The site examined on a SUKH-3 domain-containing protein from Comamonas posed a mixed chemical problem: acidic side chains lay close to aromatic and other nonpolar groups. A binder had to cover the nonpolar surface without stripping water from charges it could not pair. All structures and outcomes here were computed, not measured, and these predictions would need to be confirmed by experiment.

Target sequence: MLNFESPVVLELLIAQGWTPERETAIPAIVRSSLDTQPRLASHPAVAALQNLAGLHIGQVGSGRECATSDIEFDWLEDHFTGEDPDDTLIAWEQRLNTRLIPLAEVHHAHSQLLMAHDGRCFSWSFVGISFEGENIQQALEHLLLGIRSRPMLEPGQSATTLYGLKYKAGDPEIYRY

Starting minibinder: MSLKQMARRLVKKIFLNSPDPEKEVQELIEEISKAKIGNPERMKKFIDDVKKAYKEIKEELKQ

Folding the sequences together gives this model.
């Protein structure tokens, strides 16, 4: 059971028929993968998707710090079957010591919202990874209001670019993990 | 999910939702190419994956 206190998150979810008790079926192909992987089956993303999958909230537009995003919650089944893995994502899973499970396609499917075992959320795309929030409520609120995610550095990396902005190691915006 | 699979999902959504998928895919490629953001090699790979996905999905939909 998920609960949300953010007005923008709650309003948009309720408009789609959401309730805290919402529970959708786990797709058969995902269920098969979960049955063989107890650590994956206990991942909080599974319960989040049972509550949220199939809902599509928000829209792309002007936001507070950057564009707002639409968020389409979906079981991205290819991720669960393990077919065609992304080496960069696997490296981040190792650095963060967690499985990173997609919850949604974001911003007209230009990125994905990922959840770690401890509930932290990240944005993932062709440009890399960034930190969205300590939990799903914060992440969704930031995406819907257009609040910038925080850049992340690989070990030994001195600088990165996000939203067309350059960040250097030591900058307060850099998410330390 | 790989960049290849991400590209396929994105292009498939464009075909399903756009009145002019070819134009929208080309605009996407141009936007990515001009942005000069992130890792250049990863960006180039993603552009190639988008182009390949467009050809494959277009062929699949001809049937």
């Amino acid at each position: 059971m998920l609960n949300f206190e953010s007005p923008v998150v709650l309003e948009l979810l309720i408009a789609q028929g959401w309730t805290p008790e919402r529970e959708t079926a786990i797709p058969a192909i995902v269920r098969s993968s979960l049955d063989t992987q107890p650590r994956l089956a206990s991942h909080p993303a599974v319960a989040a998707l049972q509550n949220l999958a199939g809902l599509h909230i928000g829209q792309v537009g002007s936001g507070r710090e950057c564009a707002t995003s639409d968020i389409e919650f979906d079981w991205l089944e290819d991720h669960f079957t393990g077919e065609d893995p992304d080496d960069t994502l696997i490296a981040w899973e190792q650095r963060l010591n967690t499985r990173l499970i997609p919850l949604a396609e974001v911003h007209h499917a230009h990125s994905q919202l990922l959840m770690a075992h401890d509930g932290r959320c990240f944005s993932w795309s062709f440009v890399g990874i960034s930190f969205e929030g300590e939990n799903i409520q914060q992440a969704l609120e930031h995406l819907l209001l257009g609040i910038r995610s925080r850049p992340m550095l690989e070990p030994g990396q001195s600088a990165t670019t996000l939203y067309g902005l350059k960040y250097k190691a030591g900058d307060p915006e850099i998410y330390r993990y | 999910m790989s960049l290849k699979q991400m590209a396929r999902r994105l292009v498939k959504k464009i075909f399903l939702n756009s009145p002019d998928p070819e134009k929208e895919v080309q605009e996407l490629i141009e936007e990515i190419s001009k942005a000069k953001i992130g890792n250049p090699e990863r960006m180039k790979k993603f552009i190639d994956d988008v182009k390949k996905a467009y050809k494959e999905i277009k062929e699949e939909l001809k049937q």

Residues numbered up to 63 belong to the binder, and all higher numbers to the target. In the starting model, the binder's first helix presented Arg9 and Lys13 to target carboxylates, while its second and third helices and the loop between them gathered around target Phe126 and Val127. Each variant was made from the running best, compared with it, and carried forward only if predicted to improve on it.

## Variant 1

Met1His, Gly38Val and Met43Phe together were expected to reduce affinity. At the N-terminus, His1 kept target Gln112 but exchanged Leu76 for His79 and Leu89. Val38 only grazed the target, while Phe43 in the third helix added Val127 to its Phe126 contact, and the Leu3 backbone gained a hydrogen bond to Asp86. These mixed changes did not identify a cause, and the starting design was kept.

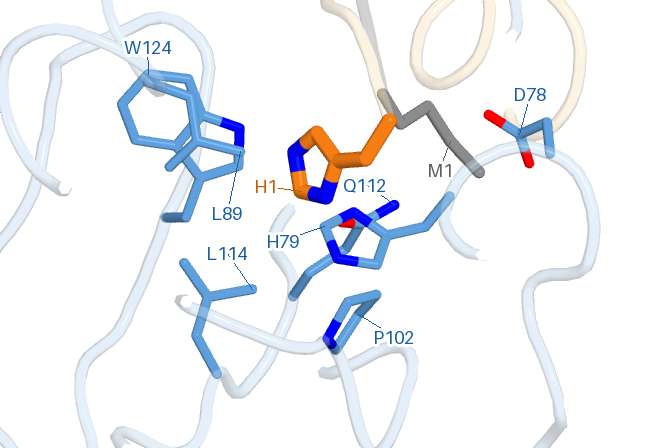
Met1His near target His79, Leu89 and Gln112, with the old side chain gray, the new one orange and target residues blue. Only one of the repeated predictions is pictured each time, with dashes for its possible hydrogen bonds; the discussion ignores those that don't recur across predictions.

## Variant 2

Combining Ser2Ile with Lys4Ser gave what was expected to be a weaker binder. Ser2 had hydrogen-bonded to target Asp84, whereas Ile2, lacking a hydroxyl, lay against His79 and Asp86. Ser4 gave up the lysine's marginal contact with Asp84, and Met1 left Leu76. A less polar, less positive N-terminus probably suited this acidic loop poorly.

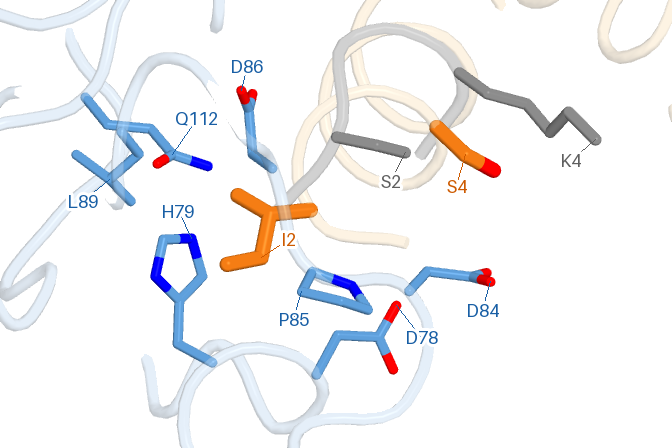
Ser2Ile and Lys4Ser beside target His79, Asp84 and Asp86.

## Variant 3

A large drop in affinity was expected from Leu10Asp with Phe46Leu. Leu10 in the first helix had rested on target Ala109, and Phe46 in the third on Phe126. The variant could not be placed reliably on the target. A charge at a nonpolar contact and the loss of an aromatic ring were both plausible causes.

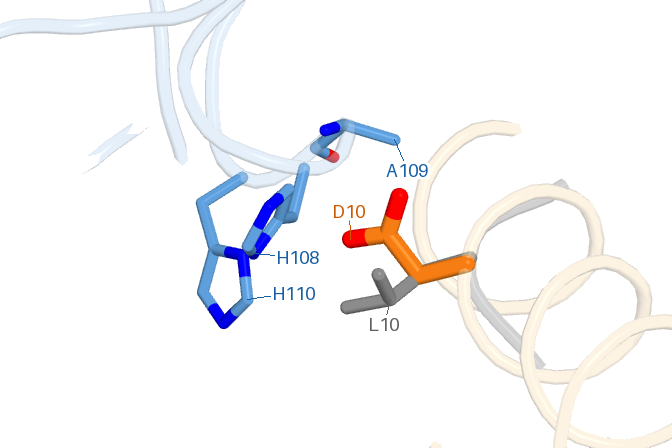
Leu10Asp, laid onto the earlier design's pose, with target His108, Ala109 and His110.

## Variant 4

Leu3Phe, early in the first helix, was expected to reduce affinity. The ring extended the leucine's contact with target Phe126 to Trp124 and Ser125. However, binder Arg42 lost its salt bridge to Asp86, its packing on Trp124 and its hydrogen bond to the Phe126 backbone. The larger side chain may have crowded the arginine out of shared space.

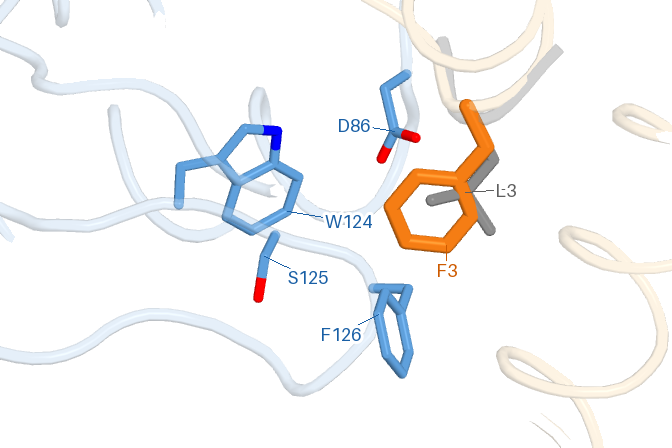
Leu3Phe among target Asp86, Trp124, Ser125 and Phe126.

## Variant 5

Arg42Trp was expected to make a much weaker binder. From the third helix, the arginine had paired with target Asp86, lain against Trp124 and Phe126, and hydrogen-bonded to the backbone of Ser125 and Phe126. With tryptophan, no dependable binding arrangement emerged. A rigid, neutral indole presumably could not reproduce the reach and multiple donors of arginine.

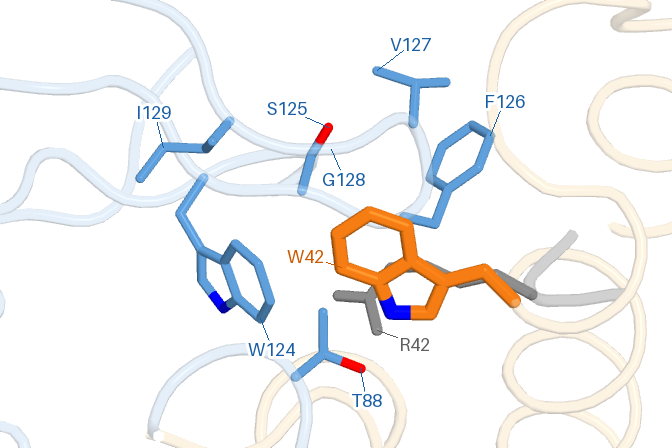
Arg42Trp beside the target segment from Trp124 to Ile129.

## Variant 6

Affinity was expected to fall with Met6Val, Arg9Asn and Leu28Gln. In the first helix, Met6 had covered target Trp124 and Ser125, and Arg9 had formed salt bridges with Asp74 and Glu105; Leu28 in the second helix had met His110. The variant's position on the target was uncertain. Shorter reach, lost charge or added polarity could each have contributed.

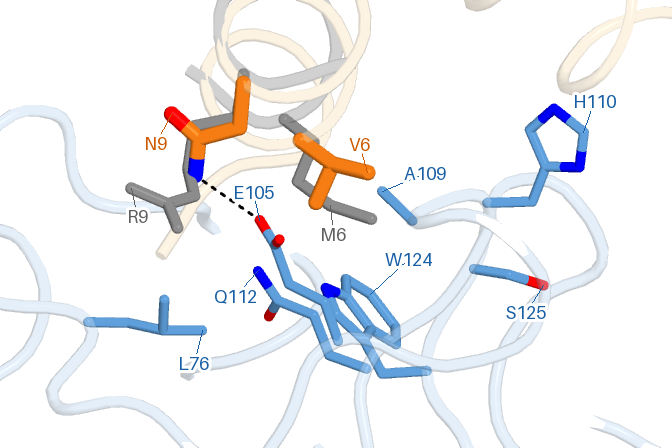
Arg9Asn and Met6Val near target Leu76, Glu105, Gln112 and Trp124.

## Variant 7

Phe46Tyr was expected to enhance affinity greatly, and it became the running best. Like phenylalanine, Tyr46 packed against target Phe126, and its hydroxyl showed no target partner. At the N-terminus, the backbones of Met1 and Leu3 gained hydrogen bonds to Trp124 and Asp86, respectively, and Ser2 met Asp86. Arg42 lost its Asp86 salt bridge and Trp124 packing, and Met43 left Phe126. The benefit may have come from reseating the binder, although the contacts did not explain its size.

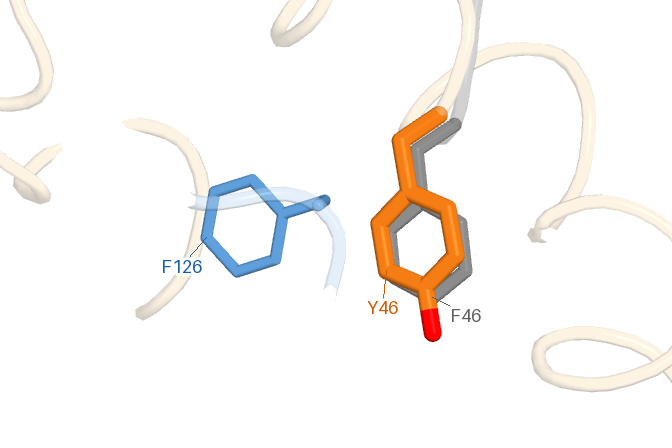
Phe46Tyr next to target Phe126.

## Variant 8

Arg9Lys, Leu10Ala and Lys36Val were together expected to reduce affinity sharply. Lys9 held target Glu105 but not Asp74, consistent with an amine spanning less than a guanidinium group. Ala10 scarcely reached Ala109 and His110, which leucine had covered. Val36 in the loop gained packing on Thr161, while the Met1 backbone lost its bond to Trp124. The thinner contact along the first helix probably outweighed the gain.

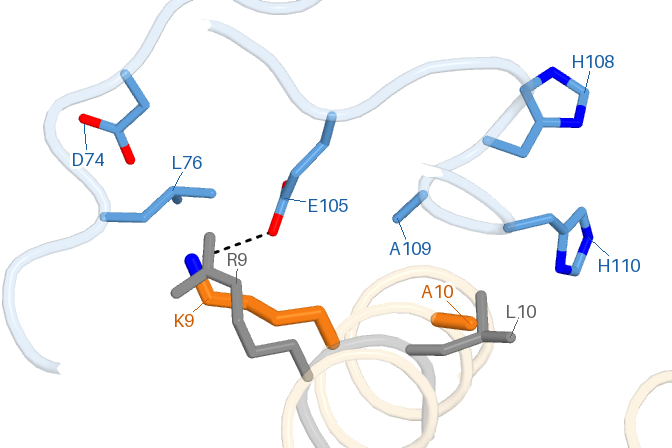
Arg9Lys and Leu10Ala facing target Asp74, Glu105, Ala109 and His110.

## Variant 9

The variant carrying Glu31Asn and Ala35Trp was expected to be a far weaker binder. Asn31 in the second helix lost a faint contact with target His110. In the following loop, Trp35 kept the alanine's contact with Phe126 and also reached His110, but binder Leu10 left Ala109. The indole may have displaced the first helix, though its effect was not isolated.

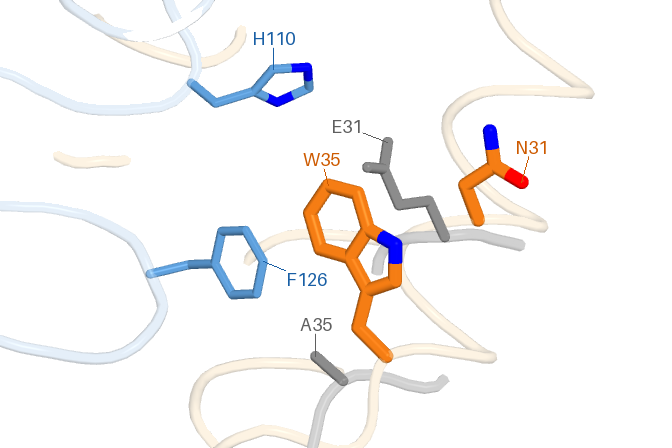
Ala35Trp and Glu31Asn with target His110 and Phe126.

## Variant 10

Lys36Glu was expected to leave affinity essentially unchanged, and was not carried forward. The lysine had only brushed target Thr161 and Gly164, and the glutamate brushed Thr161. Tolerance of a charge reversal suggested that this loop side chain faced mostly solvent.

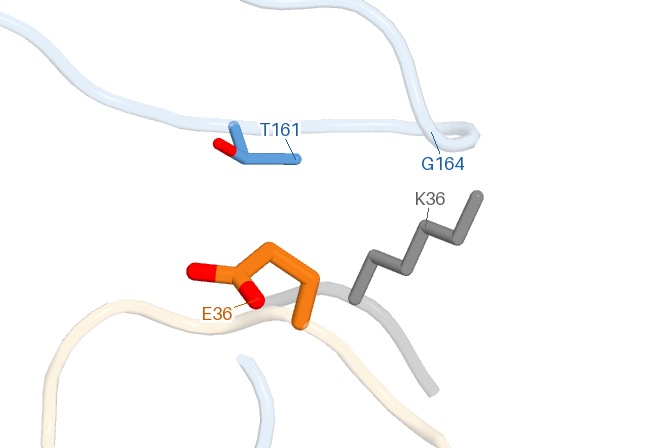
Lys36Glu near target Thr161 and Gly164.

## Variant 11

With Lys13His, a weaker binder was expected. The histidine kept target Ala109 and added His108, but lost the salt bridges to Glu72 and Glu105, probably because it is shorter and largely uncharged. The N-terminal backbone bonds to Trp124 and Asp86 also disappeared. Binder Arg42 regained Asp86 and the Ser125 backbone, and Ile37 reached Thr161, but these gains evidently did not compensate.

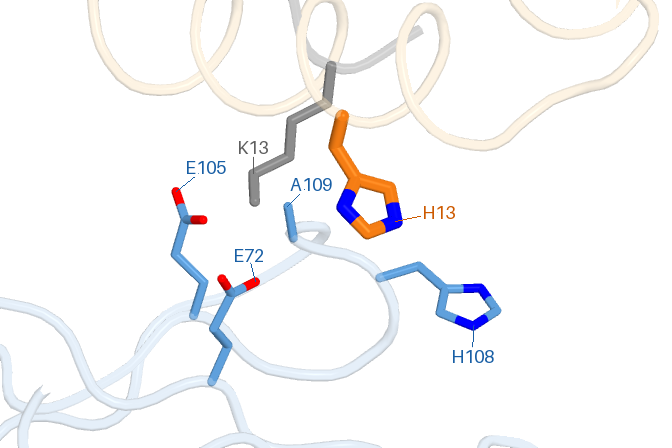
Lys13His with target Glu72, Glu105, His108 and Ala109.

## Variant 12

Ala35Ser was expected to reduce affinity substantially. Alanine had packed on target Phe126, whereas serine made only glancing contact. Binder Ile37 also lost Phe126, and Leu3 lost Trp124. A hydroxyl is costly to bury without a partner, and here it may have loosened the nonpolar cluster around the ring.

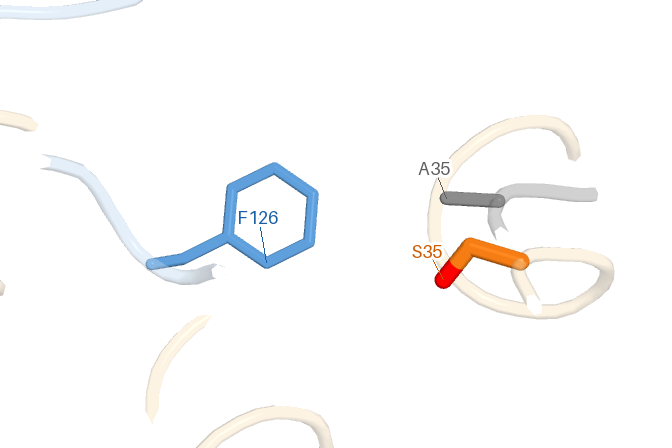
Ala35Ser beside target Phe126.

## Variant 13

Ala35Val with Gly38Asn was expected to enhance affinity, and both loop replacements entered the running best. Val35 maintained the contact with target Phe126 using a somewhat larger nonpolar group. Where glycine had barely approached Thr161, Asn38 hydrogen-bonded to the Ala159 backbone and packed on Thr160. Either the fuller packing or the new polar contact could have supplied the gain.

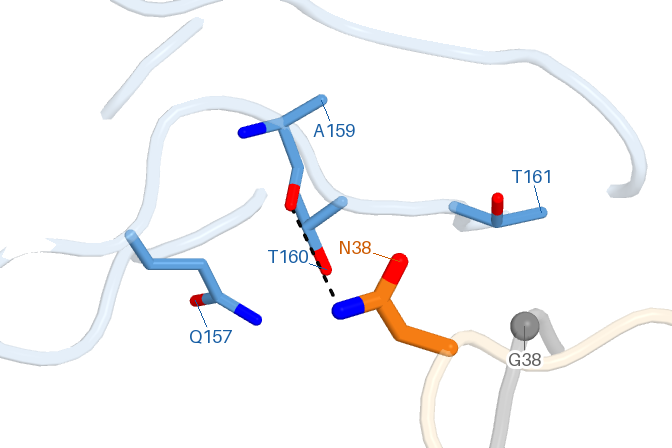
Gly38Asn with target Gln157, Ala159, Thr160 and Thr161.

## Variant 14

A much weaker binder was expected from Met1Ile, Met6Pro and Leu10Ile. Met1 had packed on target Leu76, Asp78, His79 and Gln112, with backbone bonds to His79 and Trp124; Ile1 merely skimmed Asp86. Pro6 largely surrendered the methionine's contacts with Ser111, Gln112 and Trp124, while Ile10 retained Ala109 and His110. Arg42 gained packing on Phe126, but the Leu3–Asp86 and Asn38–Ala159 hydrogen bonds were lost. Proline, which lacks an amide hydrogen, may have distorted the first helix.

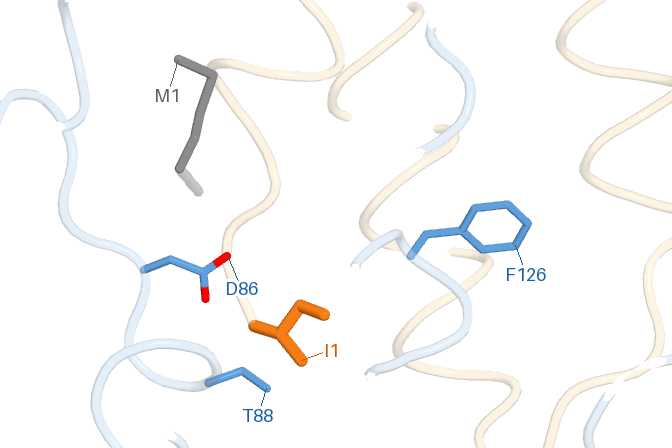
Met1Ile, with the old binder laid onto the new pose, near target Asp86, Thr88 and Phe126.

## Variant 15

Ile37Val, Asn38Asp and Met43Lys were expected to yield a stronger binder, which became the running best. Val37 preserved packing on target Phe126 and Val127, and Lys43 lay against Phe126 as methionine had, presumably through its hydrocarbon chain. Asp38 exchanged the Ala159 bond for hydrogen bonds to Gln157, Thr160 and the Thr161 backbone. A carboxylate suits such a cluster of donors, making it a plausible but unisolated source of the gain.

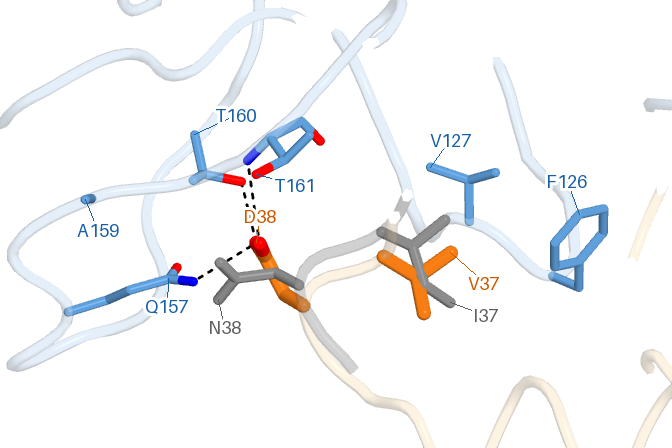
Asn38Asp and Ile37Val with target Phe126, Val127, Gln157, Thr160 and Thr161.

## Variant 16

Met6Tyr, Arg42Phe and Tyr46Gln were expected to reduce affinity severely. The binder moved on the target. Tyr6 left Ser111 and Trp124, kept Gln112, reached Ser125 and Phe126, and bonded to the His110 backbone. Phe42 lay against Asp86, Asp87 and Thr88, unable to make the arginine's bonds to the Phe126 and Val127 backbone. Gln46 still touched Phe126, but without a ring. The Met1–Trp124 and Ser2–Asp84 bonds were lost, and new contacts, including an Arg9–Asp78 salt bridge, apparently did not make up for them.

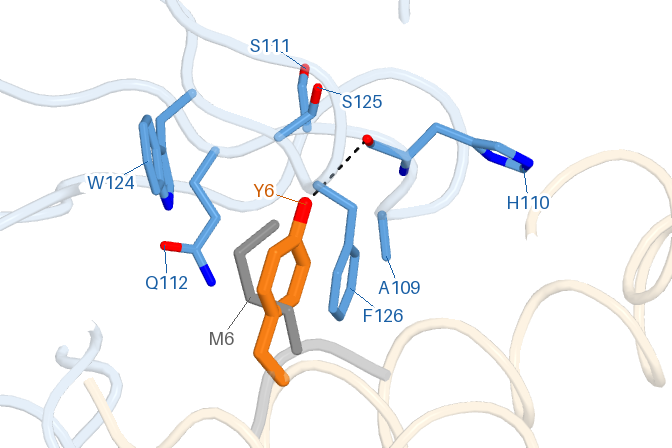
Met6Tyr among target His110, Gln112, Trp124, Ser125 and Phe126.

## Variant 17

Met1Tyr paired with Lys36Gly was expected to be a weaker binder. Tyr1 touched only target His79, giving up the methionine's packing on Leu76, Asp78 and Gln112 and its backbone hydrogen bonds. Gly36 remained peripheral, and Met6 gained Ser125. The N-terminal losses seemed the likelier cause, although glycine could also have loosened the loop.

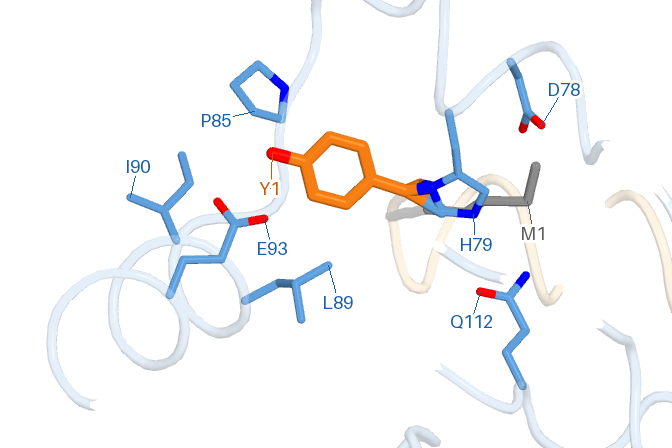
Met1Tyr near target Asp78, His79, Leu89 and Gln112.

## Variant 18

For Arg9Lys, Arg42Lys and Tyr46Val, affinity was expected to drop steeply. Lys9 again kept target Glu105 without Asp74, Lys42 made no persistent target contact, and Val46 offered Phe126 a smaller surface. The binder shifted, bringing Met6 and Ala7 onto Phe126 and Val35 onto Val127, while Met1 lost Gln112 and Trp124 and Ser2 lost packing on Asp84. Preserving charge alone did not preserve the arginines' contacts.

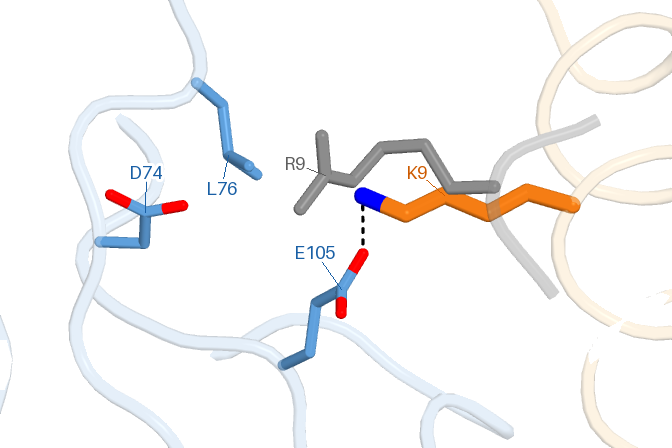
Arg9Lys facing target Asp74, Leu76 and Glu105.

## Variant 19

Arg42His was expected to reduce affinity. The histidine retained the hydrogen bond to the target Phe126 backbone and packed on that residue, but lost the bond to Val127. The Met1–Trp124 bond was lost too. The shorter imidazole appeared to substitute only partly for a guanidinium group.

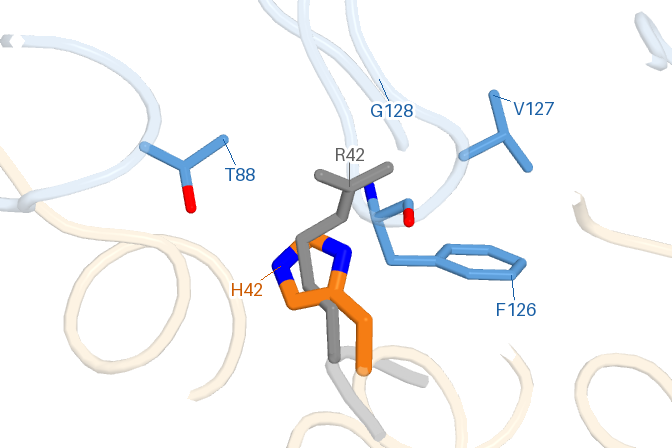
Arg42His with target Thr88, Phe126, Val127 and Gly128.

## What the predictions favored

The best design overall was variant 15, which differed from the start by Ala35Val, Ile37Val, Gly38Asp, Met43Lys and Phe46Tyr. It was expected to be a much stronger binder, and its interface was predicted with confidence.

Final minibinder: MSLKQMARRLVKKIFLNSPDPEKEVQELIEEISKVKVDNPERKKKYIDDVKKAYKEIKEELKQ

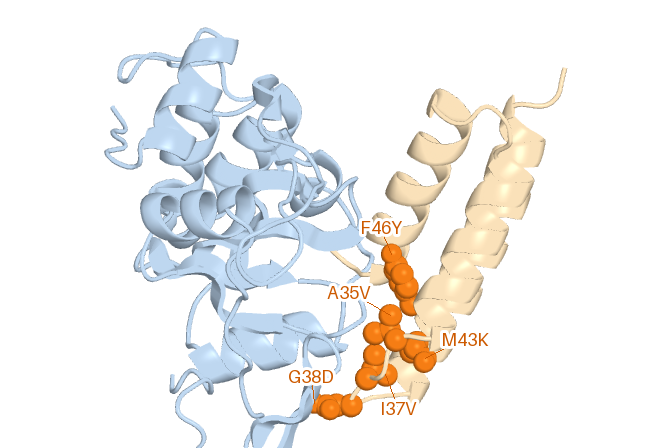
The final complex, with the target pale blue, the binder pale orange and side chains that differ from the start shown as orange spheres.

The predictions favored enclosing target Phe126 with binder Leu3, Ile32, Val35, Val37, Lys43 and Tyr46. Tyrosine at 46 was the only replacement shown to improve predicted affinity on its own. Position 35 appeared to need a small nonpolar side chain, and position 3 suited leucine better than phenylalanine.

Polar positions called for reach and suitable hydrogen-bonding groups. Arg9 and Lys13 matched target Glu72, Asp74 and Glu105. Arg42 bonded to the backbone of Phe126 and Val127, while its Asp86 salt bridge seemed dispensable. Aspartate at 38 fitted the donors of Gln157, Thr160 and Thr161, and position 36 tolerated either charge. Flexible methionines at 1 and 6, a hydroxyl at 2 and leucine at 10 completed the favored surface, although these were only replaced in combinations.

The predictions argued against bulky rings at 3 and 42, serine at 35 and histidine at 13. With less certainty, they also disfavored tryptophan at 35, proline in the first helix, shortening Arg9 and removing the ring at 46.